Nanobody designs against an ArsR family transcriptional regulator

The target was an ArsR family transcriptional regulator from Pseudomonadota: MSAASVYKALGDPIRLEIVRRLASCNSSTLGELSQDLGVSRQGARKQIQVLVSAQLVHLTQCGRITEARLDHATLQQAQQHLDQLGKLWDQRLQALKDFAESHDNDT

The starting nanobody, numbered sequentially like the target, was: QVQLQESGGGLVAAGGSLRLSCAASGNIEIFYIMGWYRQAPGKERELVASIKGNGGTNYADSVKGRFTISRDNAKNTVYLAMASLKPEDTAVYYCAAEYYVFDDDNDDAAKPKTYWGQGTQVTVSS

Co-folded model of the target and the binder:
Amino acid sequence: MSAASVYKALGDPIRLEIVRRLASCNSSTLGELSQDLGVSRQGARKQIQVLVSAQLVHLTQCGRITEARLDHATLQQAQQHLDQLGKLWDQRLQALKDFAESHDNDT
Amino acid sequence: QVQLQESGGGLVAAGGSLRLSCAASGNIEIFYIMGWYRQAPGKERELVASIKGNGGTNYADSVKGRFTISRDNAKNTVYLAMASLKPEDTAVYYCAAEYYVFDDDNDDAAKPKTYWGQGTQVTVSS
């Protein structure tokens, strides 16, 4: 999985709103997701399709209706990538702290 | 209207290498999955490799370690780098691309649609 492709797919206000809606519920129909996004019907479909293609949203057939769900594994992997960056920063902060404390012992 | 055009097939000696390319035309920004299938004479078409829009790959066991799939989303192009080719790899190789099509009359309906290329012949001689 490429973290960059996931972040690119999330880098849009409308796509972030779609993801937020799916995070708040177990699933949603495509019609429900397309409503009240401030864009045309085709614009909403385009944004949903970008999320589907990036594996952030997966679609399930329920009779004649297609339901959308957030792909927690893809989102979790993106979160882990950011967490790893934070850990590297924490290691640098700890090294700075240790250096500062060793110099504080001098008179 | 989506069309897939394969290139890069041909005749190669066993142990050799080839690189297949498939360019998609049409107004699709990014495909859900792109991939390669092959069909040898008298056999059913089988998946060789696929690659998702997030970069996730899947390979048939028979080609793992020898073939590499990649995609260029900006060009809507998928590639198959084939190395250590064997006579058993001889087949017509088909490009495939899949995306979800929303129903014009039902806003709650979408189904996957797969587009196929015309195929390119790969022949591996011993």

All structures and effects described here were computed, and no binding was measured.

The first design changed the starting nanobody, the initial reference, by Y32Q and N106P. Tyr32 in CDR1 had rested against target Val52, Ser53 and Gln55, while Asn106 in CDR3 had only grazed the target. The pair was predicted to weaken binding greatly. No reliable complex emerged, so lost ring packing and a proline-stiffened loop were both possible causes.

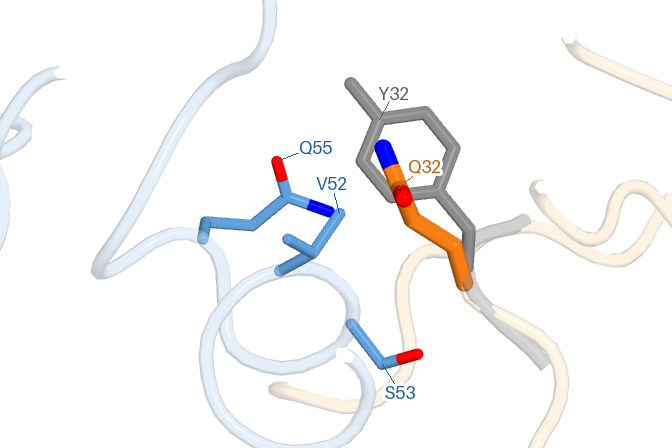
Y32Q overlaid on the reference pose beside target Val52, Ser53 and Gln55, with the old side chain gray, the new one orange and target residues blue. Each close-up shows one of several predicted models, with close polar atoms joined by dashes; the text follows the consensus of the predictions, so the two can differ.

Y99P and Y100W altered neighbors in CDR3. Tyr99 had leaned on target Gln49, and Tyr100 had hydrogen-bonded to it through its backbone while contacting target Val52 and Leu59. This design was a much poorer predicted binder. Its placement was uncertain; proline may have distorted the base of the loop.

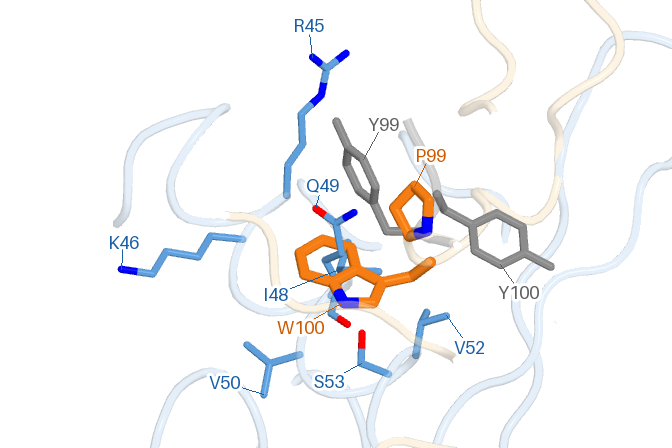
Y99P and Y100W overlaid on the reference pose near target Gln49 and Val52.

E29W and D104W replaced two acids. Glu29 in CDR1 had formed a salt bridge with target Lys46, and Asp104 in CDR3 a backbone hydrogen bond to target Arg41. The change was expected to hurt badly. The model could not dock the variant convincingly, perhaps because bulky neutral rings suited this basic surface less than carboxylates did.

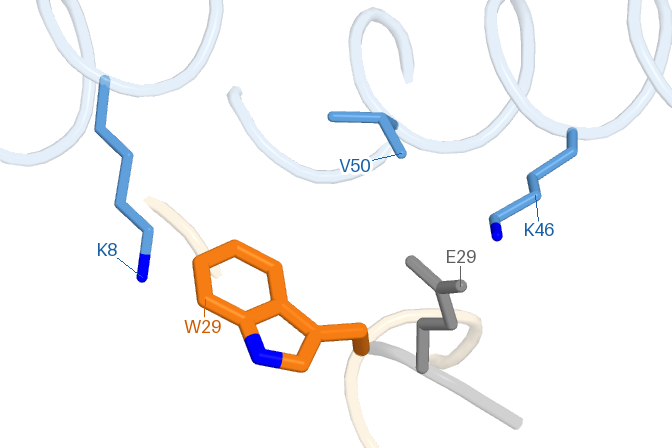
E29W overlaid on the reference pose near target Lys8, Lys46 and Val50.

Another design combined E29F, at the salt bridge to target Lys46, with Y99N, at the ring lying against target Gln49. The modelled interface deteriorated sharply. With no dependable geometry to inspect, losing the charge pair and losing the ring could not be told apart.

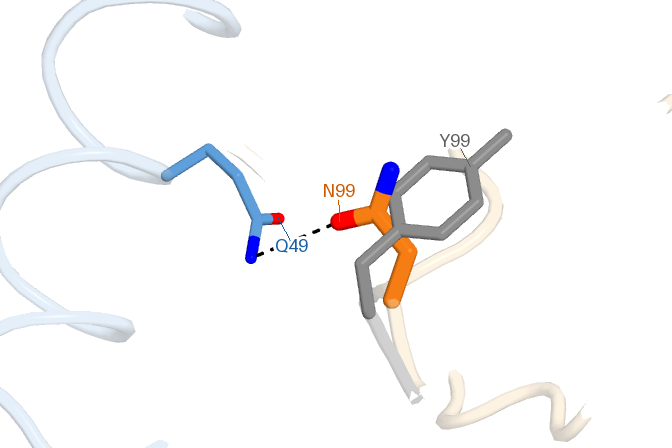
Y99N beside target Gln49.

E29P and F31R both fell in CDR1, where Glu29 had paired with target Lys46 and Phe31 had brushed target Ser53. The result was expected to be a far weaker binder, and its position was unresolved. Exchanging an acid for proline and adding a base near a target lysine may have been unfavorable, although Glu29 was never changed alone.

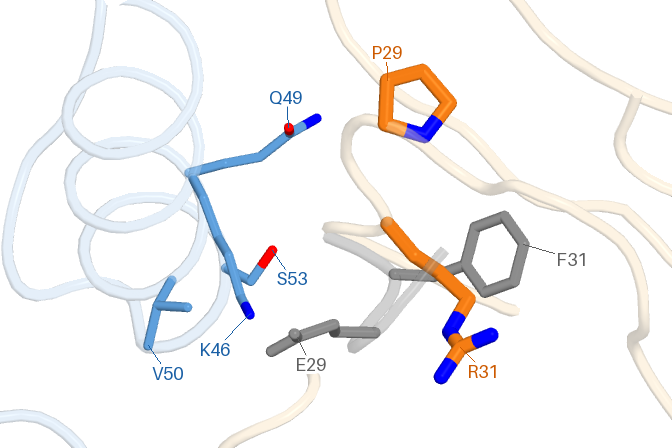
E29P and F31R overlaid on the reference pose near target Lys46, Gln49 and Ser53.

N54M came with F102Y. Asn54 in CDR2 had touched target Met1 and Gln55 and shared a backbone hydrogen bond with target Ser2. Phe102 in CDR3 had nestled among target Leu30, Arg45, Ile48 and Gln49. Together they were predicted to weaken binding. No trustworthy arrangement was found, though the added hydroxyl might have fitted poorly in that partly nonpolar site.

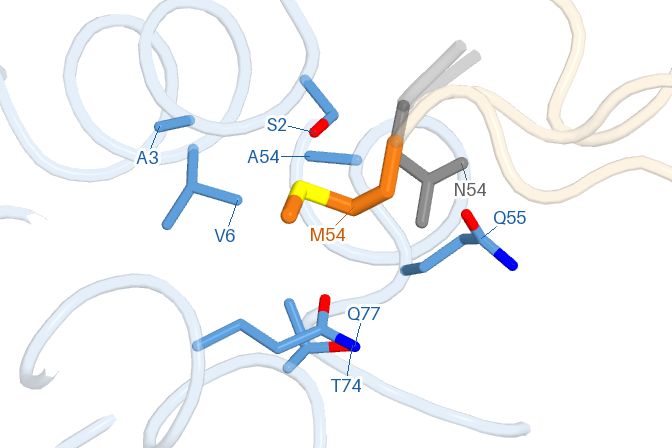
N54M near target Ser2, Ala54 and Gln55.

Y99R and Y100W changed the tyrosines that had contacted target Gln49 and, from position 100, target Val52 and Leu59. The modelled interface improved, and this design became the reference. Arg99 hardly reached Gln49, while Trp100 kept the backbone bond and lay against target Leu59 and Gln61, plausibly covering that strand better with its broader ring. Binder Ala110 gained packing on target Thr66, and binder Phe102 lost target Ile48. Since Trp100 had also accompanied Pro99, arginine was clearly preferred to proline here, but the gain over the start belonged to the pair.

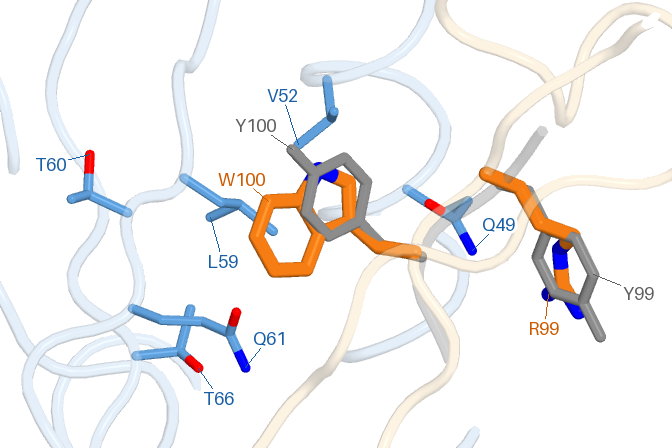
Y99R and Y100W near target Gln49, Leu59 and Gln61.

G55D in CDR2 and A109G in CDR3 changed peripheral residues. Gly55 had skimmed target Met1 and Ser2, and Ala109 target Leu30, Arg64 and Thr66. The design was a better predicted binder, and both mutations were carried forward. Asp55 now packed against Ser2, while Gly109 stayed marginal. Binder Asn106 gained a backbone hydrogen bond to target Arg45, although binder Asp107 lost its salt bridge there and Trp100 its bond to target Gln49. Added contact at the target's N-terminus or a more pliable CDR3 could have outweighed those losses.

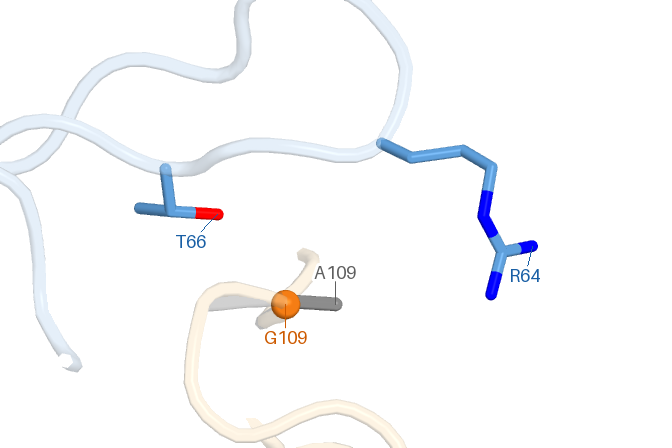
A109G beside target Arg64 and Thr66.

G56Y and F102I came next. Gly56 in CDR2 had been just within reach of target Met1, and Phe102 had sat against target Leu30 and Arg45. They were expected to hurt severely. The binding mode became uncertain, possibly because CDR2 needed a glycine or because branched isoleucine could not replace a flat ring.

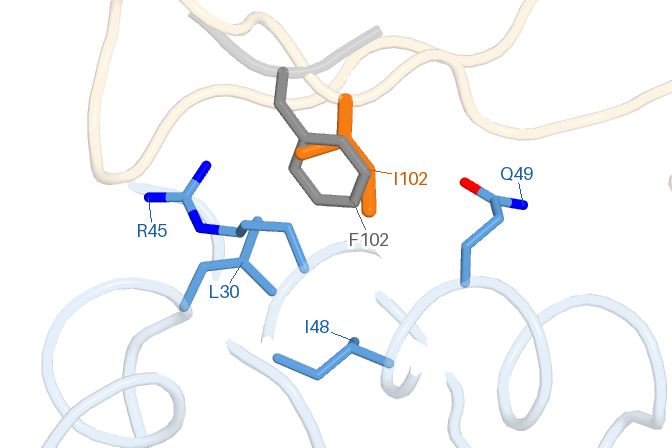
F102I among target Leu30, Arg45, Ile48 and Gln49.

D103R and D108N replaced two CDR3 acids. The Asp103 backbone had bonded to target Arg45. Asp108 had hydrogen-bonded to target Thr29 and the backbones of target Gly31 and Thr66, and had touched target Ile65. The design was expected to be a much weaker binder. All those contacts survived, so they did not explain the drop; losing negative charge and adding an arginine near the target's arginines was a likely cause.

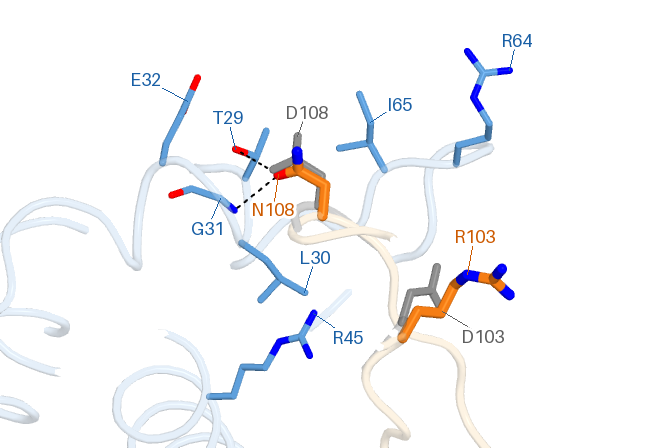
D103R and D108N near target Thr29, Gly31, Arg45 and Ile65.

F102W and A110T enlarged two CDR3 residues. Phe102 had contacted target Leu30 and Arg45, while Ala110 had made backbone hydrogen bonds to target Gln61 and Thr66 and packed against the latter. Predicted binding weakened markedly. No credible complex was obtained, and crowding at either site may have been responsible.

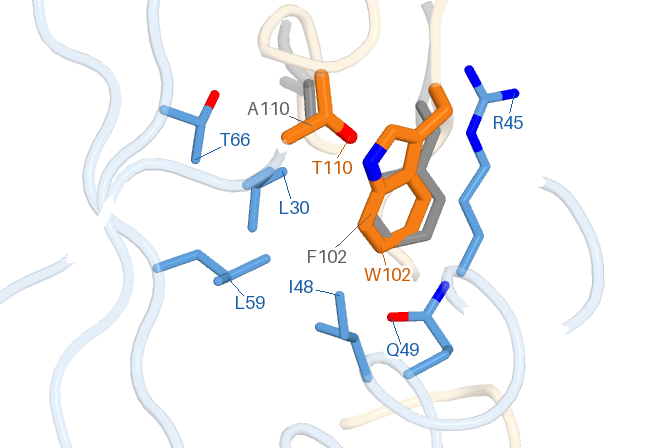
F102W and A110T near target Leu30, Arg45 and Thr66.

Y32K was paired with D107Y. Tyr32 had touched target Val52 and bonded through its backbone to target Gln55. Asp107 had a salt bridge with target Arg41 and a backbone bond with target Gly31. This was a poorer predicted binder. Lys32 preserved both contacts, but Tyr107 merely lay against Arg41, and binder Asp104 lost its bond to that arginine. Looser anchoring there probably outweighed the backbone bonds gained from binder Phe31 to target Ser53 and binder Trp100 to target Gln49.

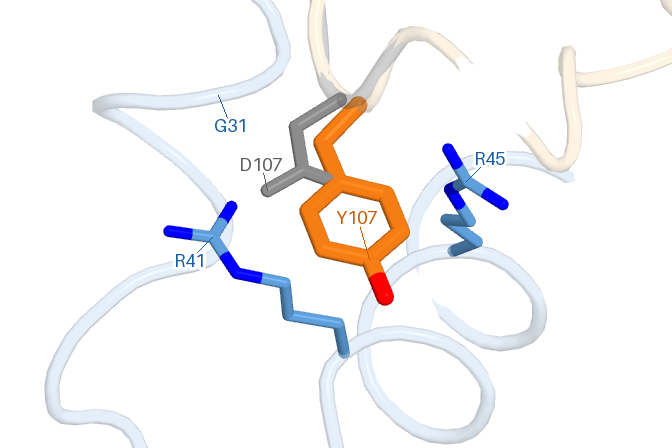
D107Y near target Gly31, Arg41 and Arg45.

Y32V and K52S shortened Tyr32, which had contacted target Val52 and Gln55, and CDR2's Lys52, which had also rested on Gln55. The mutations were predicted to strengthen binding, and the design became the reference. Val32 kept only the Val52 contact, and Ser52 still reached Gln55. Binder Asn54 gained packing and a hydrogen bond with target Ala54, and a backbone bond to target Ser53 passed from binder Glu29 to Phe31. Smaller side chains may have let both loops settle closer, though neither mutation was isolated.

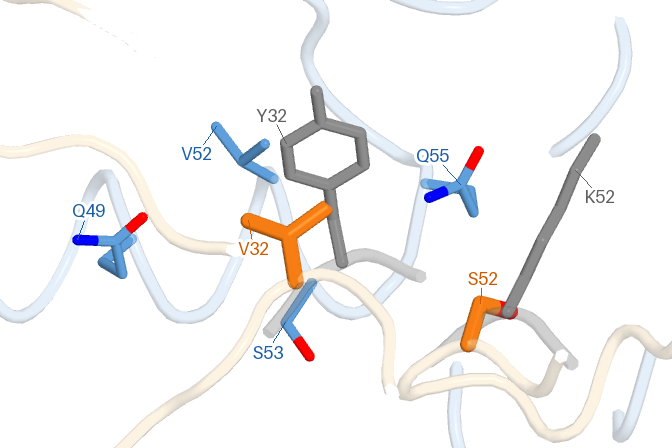
Y32V and K52S near target Val52, Ser53 and Gln55.

N54D was tried with D107Y. Asn54 had touched target Met1, Ala54 and Gln55 and bonded to the backbones of target Ser2 and Ala54; Asp107 had held target Arg41 and Gly31. The modelled interface deteriorated. Asp54, lacking the amide donor, lost the Ala54 bond but gained a backbone bond with target Ser53, and binder Ser52 left Gln55. Tyr107 again gave only packing on Arg41, with binder Asp104 losing its bond there. The recurrence suggested that Asp107 mattered.

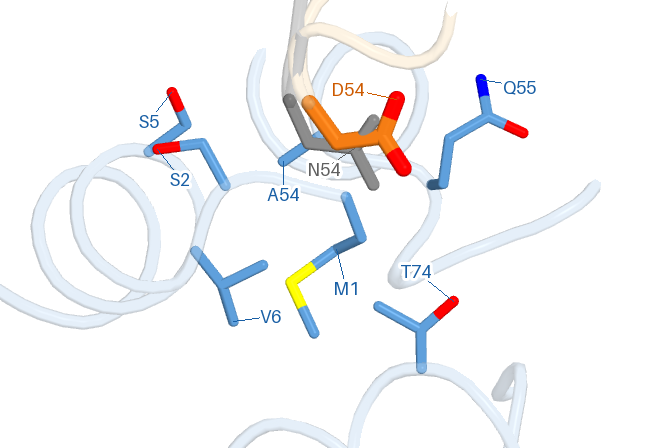
N54D near target Met1, Ser2, Ala54 and Gln55.

V32Y and W100Y restored two starting residues. Val32 had touched target Val52, while Trp100 had covered target Leu59 and Gln61 and was again bonded to target Gln49. The reversions were expected to hurt. Tyr32 added contacts with target Ser53 and Gln55, and Tyr100 gained Val52 and a hydrogen bond to the Leu59 backbone while losing Gln61. These richer contacts did not account for the decline, which supported valine and tryptophan only as a pair.

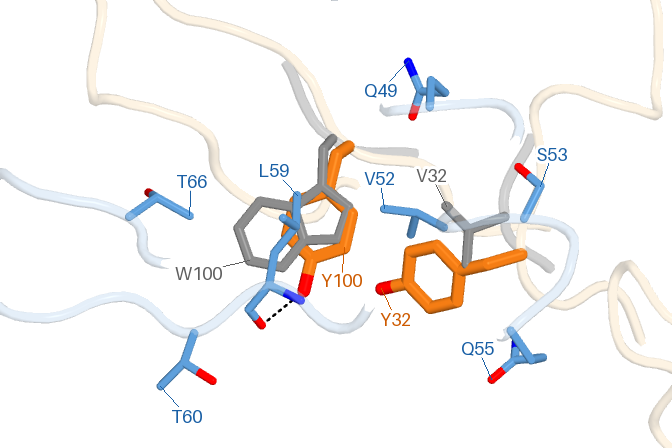
V32Y and W100Y near target Val52, Gln55 and Leu59.

F31Y and V32F changed CDR1, where the Phe31 backbone had bonded to target Ser53 and Val32 had met target Val52. The outcome was a far poorer predicted binder. Tyr31 hydrogen-bonded to target Lys46 and lay along target Gln49 and Val50, but Phe32 scarcely reached Ser53. Binder Asn54 and Asp55 lost their hold on target Ser2, and Asn54 also left target Gln55, suggesting that the bulkier CDR1 had displaced CDR2.

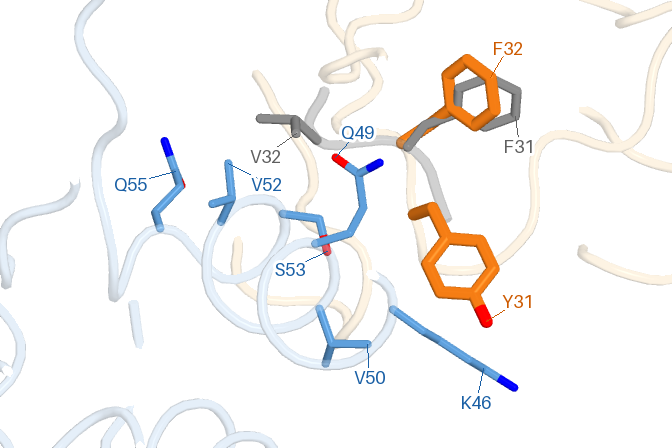
F31Y and V32F near target Lys46, Gln49, Val52 and Ser53.

D103N and D108K changed Asp103, backbone-bonded to target Arg45, and Asp108, which had engaged target Thr29, Gly31, Ile65 and Thr66. They were predicted to weaken binding substantially. Asn103 kept its bond, but Lys108, whose side chain cannot accept hydrogen bonds, lost Thr29 and Gly31. Binder Asn106 also released the target Arg64 backbone. A new salt bridge from binder Asp104 to Arg45 did not compensate, and reduced negative charge was again a plausible cause.

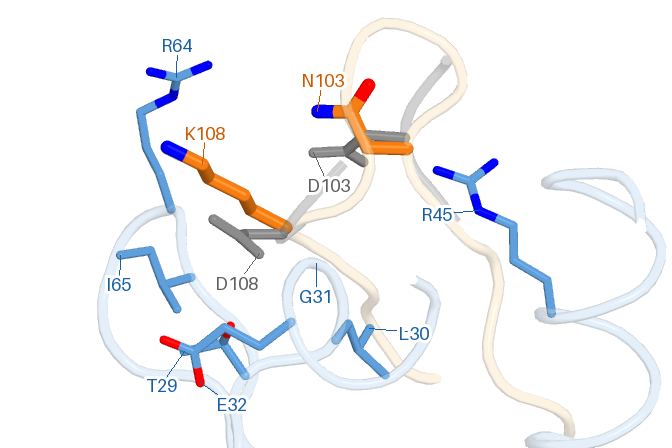
D103N and D108K near target Thr29, Gly31, Arg45 and Arg64.

The best design carried Y32V, K52S, G55D, Y99R, Y100W and A109G. It had a confidently modelled interface and was expected to be a far stronger binder than the start: QVQLQESGGGLVAAGGSLRLSCAASGNIEIFVIMGWYRQAPGKERELVASISGNDGTNYADSVKGRFTISRDNAKNTVYLAMASLKPEDTAVYYCAAERWVFDDDNDDGAKPKTYWGQGTQVTVSS

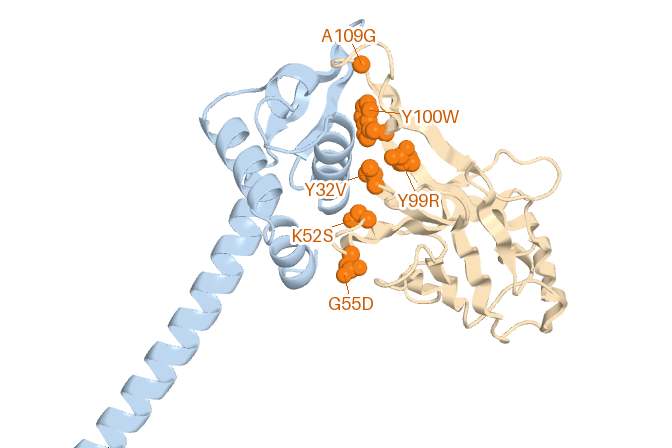
The final complex, with the target pale blue, the binder pale orange and side chains that differ from the start as orange spheres.

The predictions favored an acidic CDR3 facing target Arg41 and Arg45. Binder Asp107 supplied the salt bridge to Arg41, Asp103 and Asp104 bonded through their backbones, and Asp108 engaged target Thr29, Gly31 and Thr66. Beside them, the preferred residues were phenylalanine at binder 102 against target Leu30 and Arg45, tryptophan at 100 over target Leu59 and Gln61, with arginine at 99, and small residues at 109 and 110 near target Thr66.

Along target Val52 to Gln55, the predictions favored compact binder Val32 and Ser52, together with the hydrogen-bonding amide of Asn54. Binder Asp55 reached target Ser2 and Ser5, and binder Ile30 packed against target Lys46 and Gln49.

The changes to avoid were removing CDR3 acids or Glu29, introducing loop prolines, replacing Phe102 and enlarging position 32 from valine. Because every mutation came with a partner, these preferences were firmest where a pattern recurred.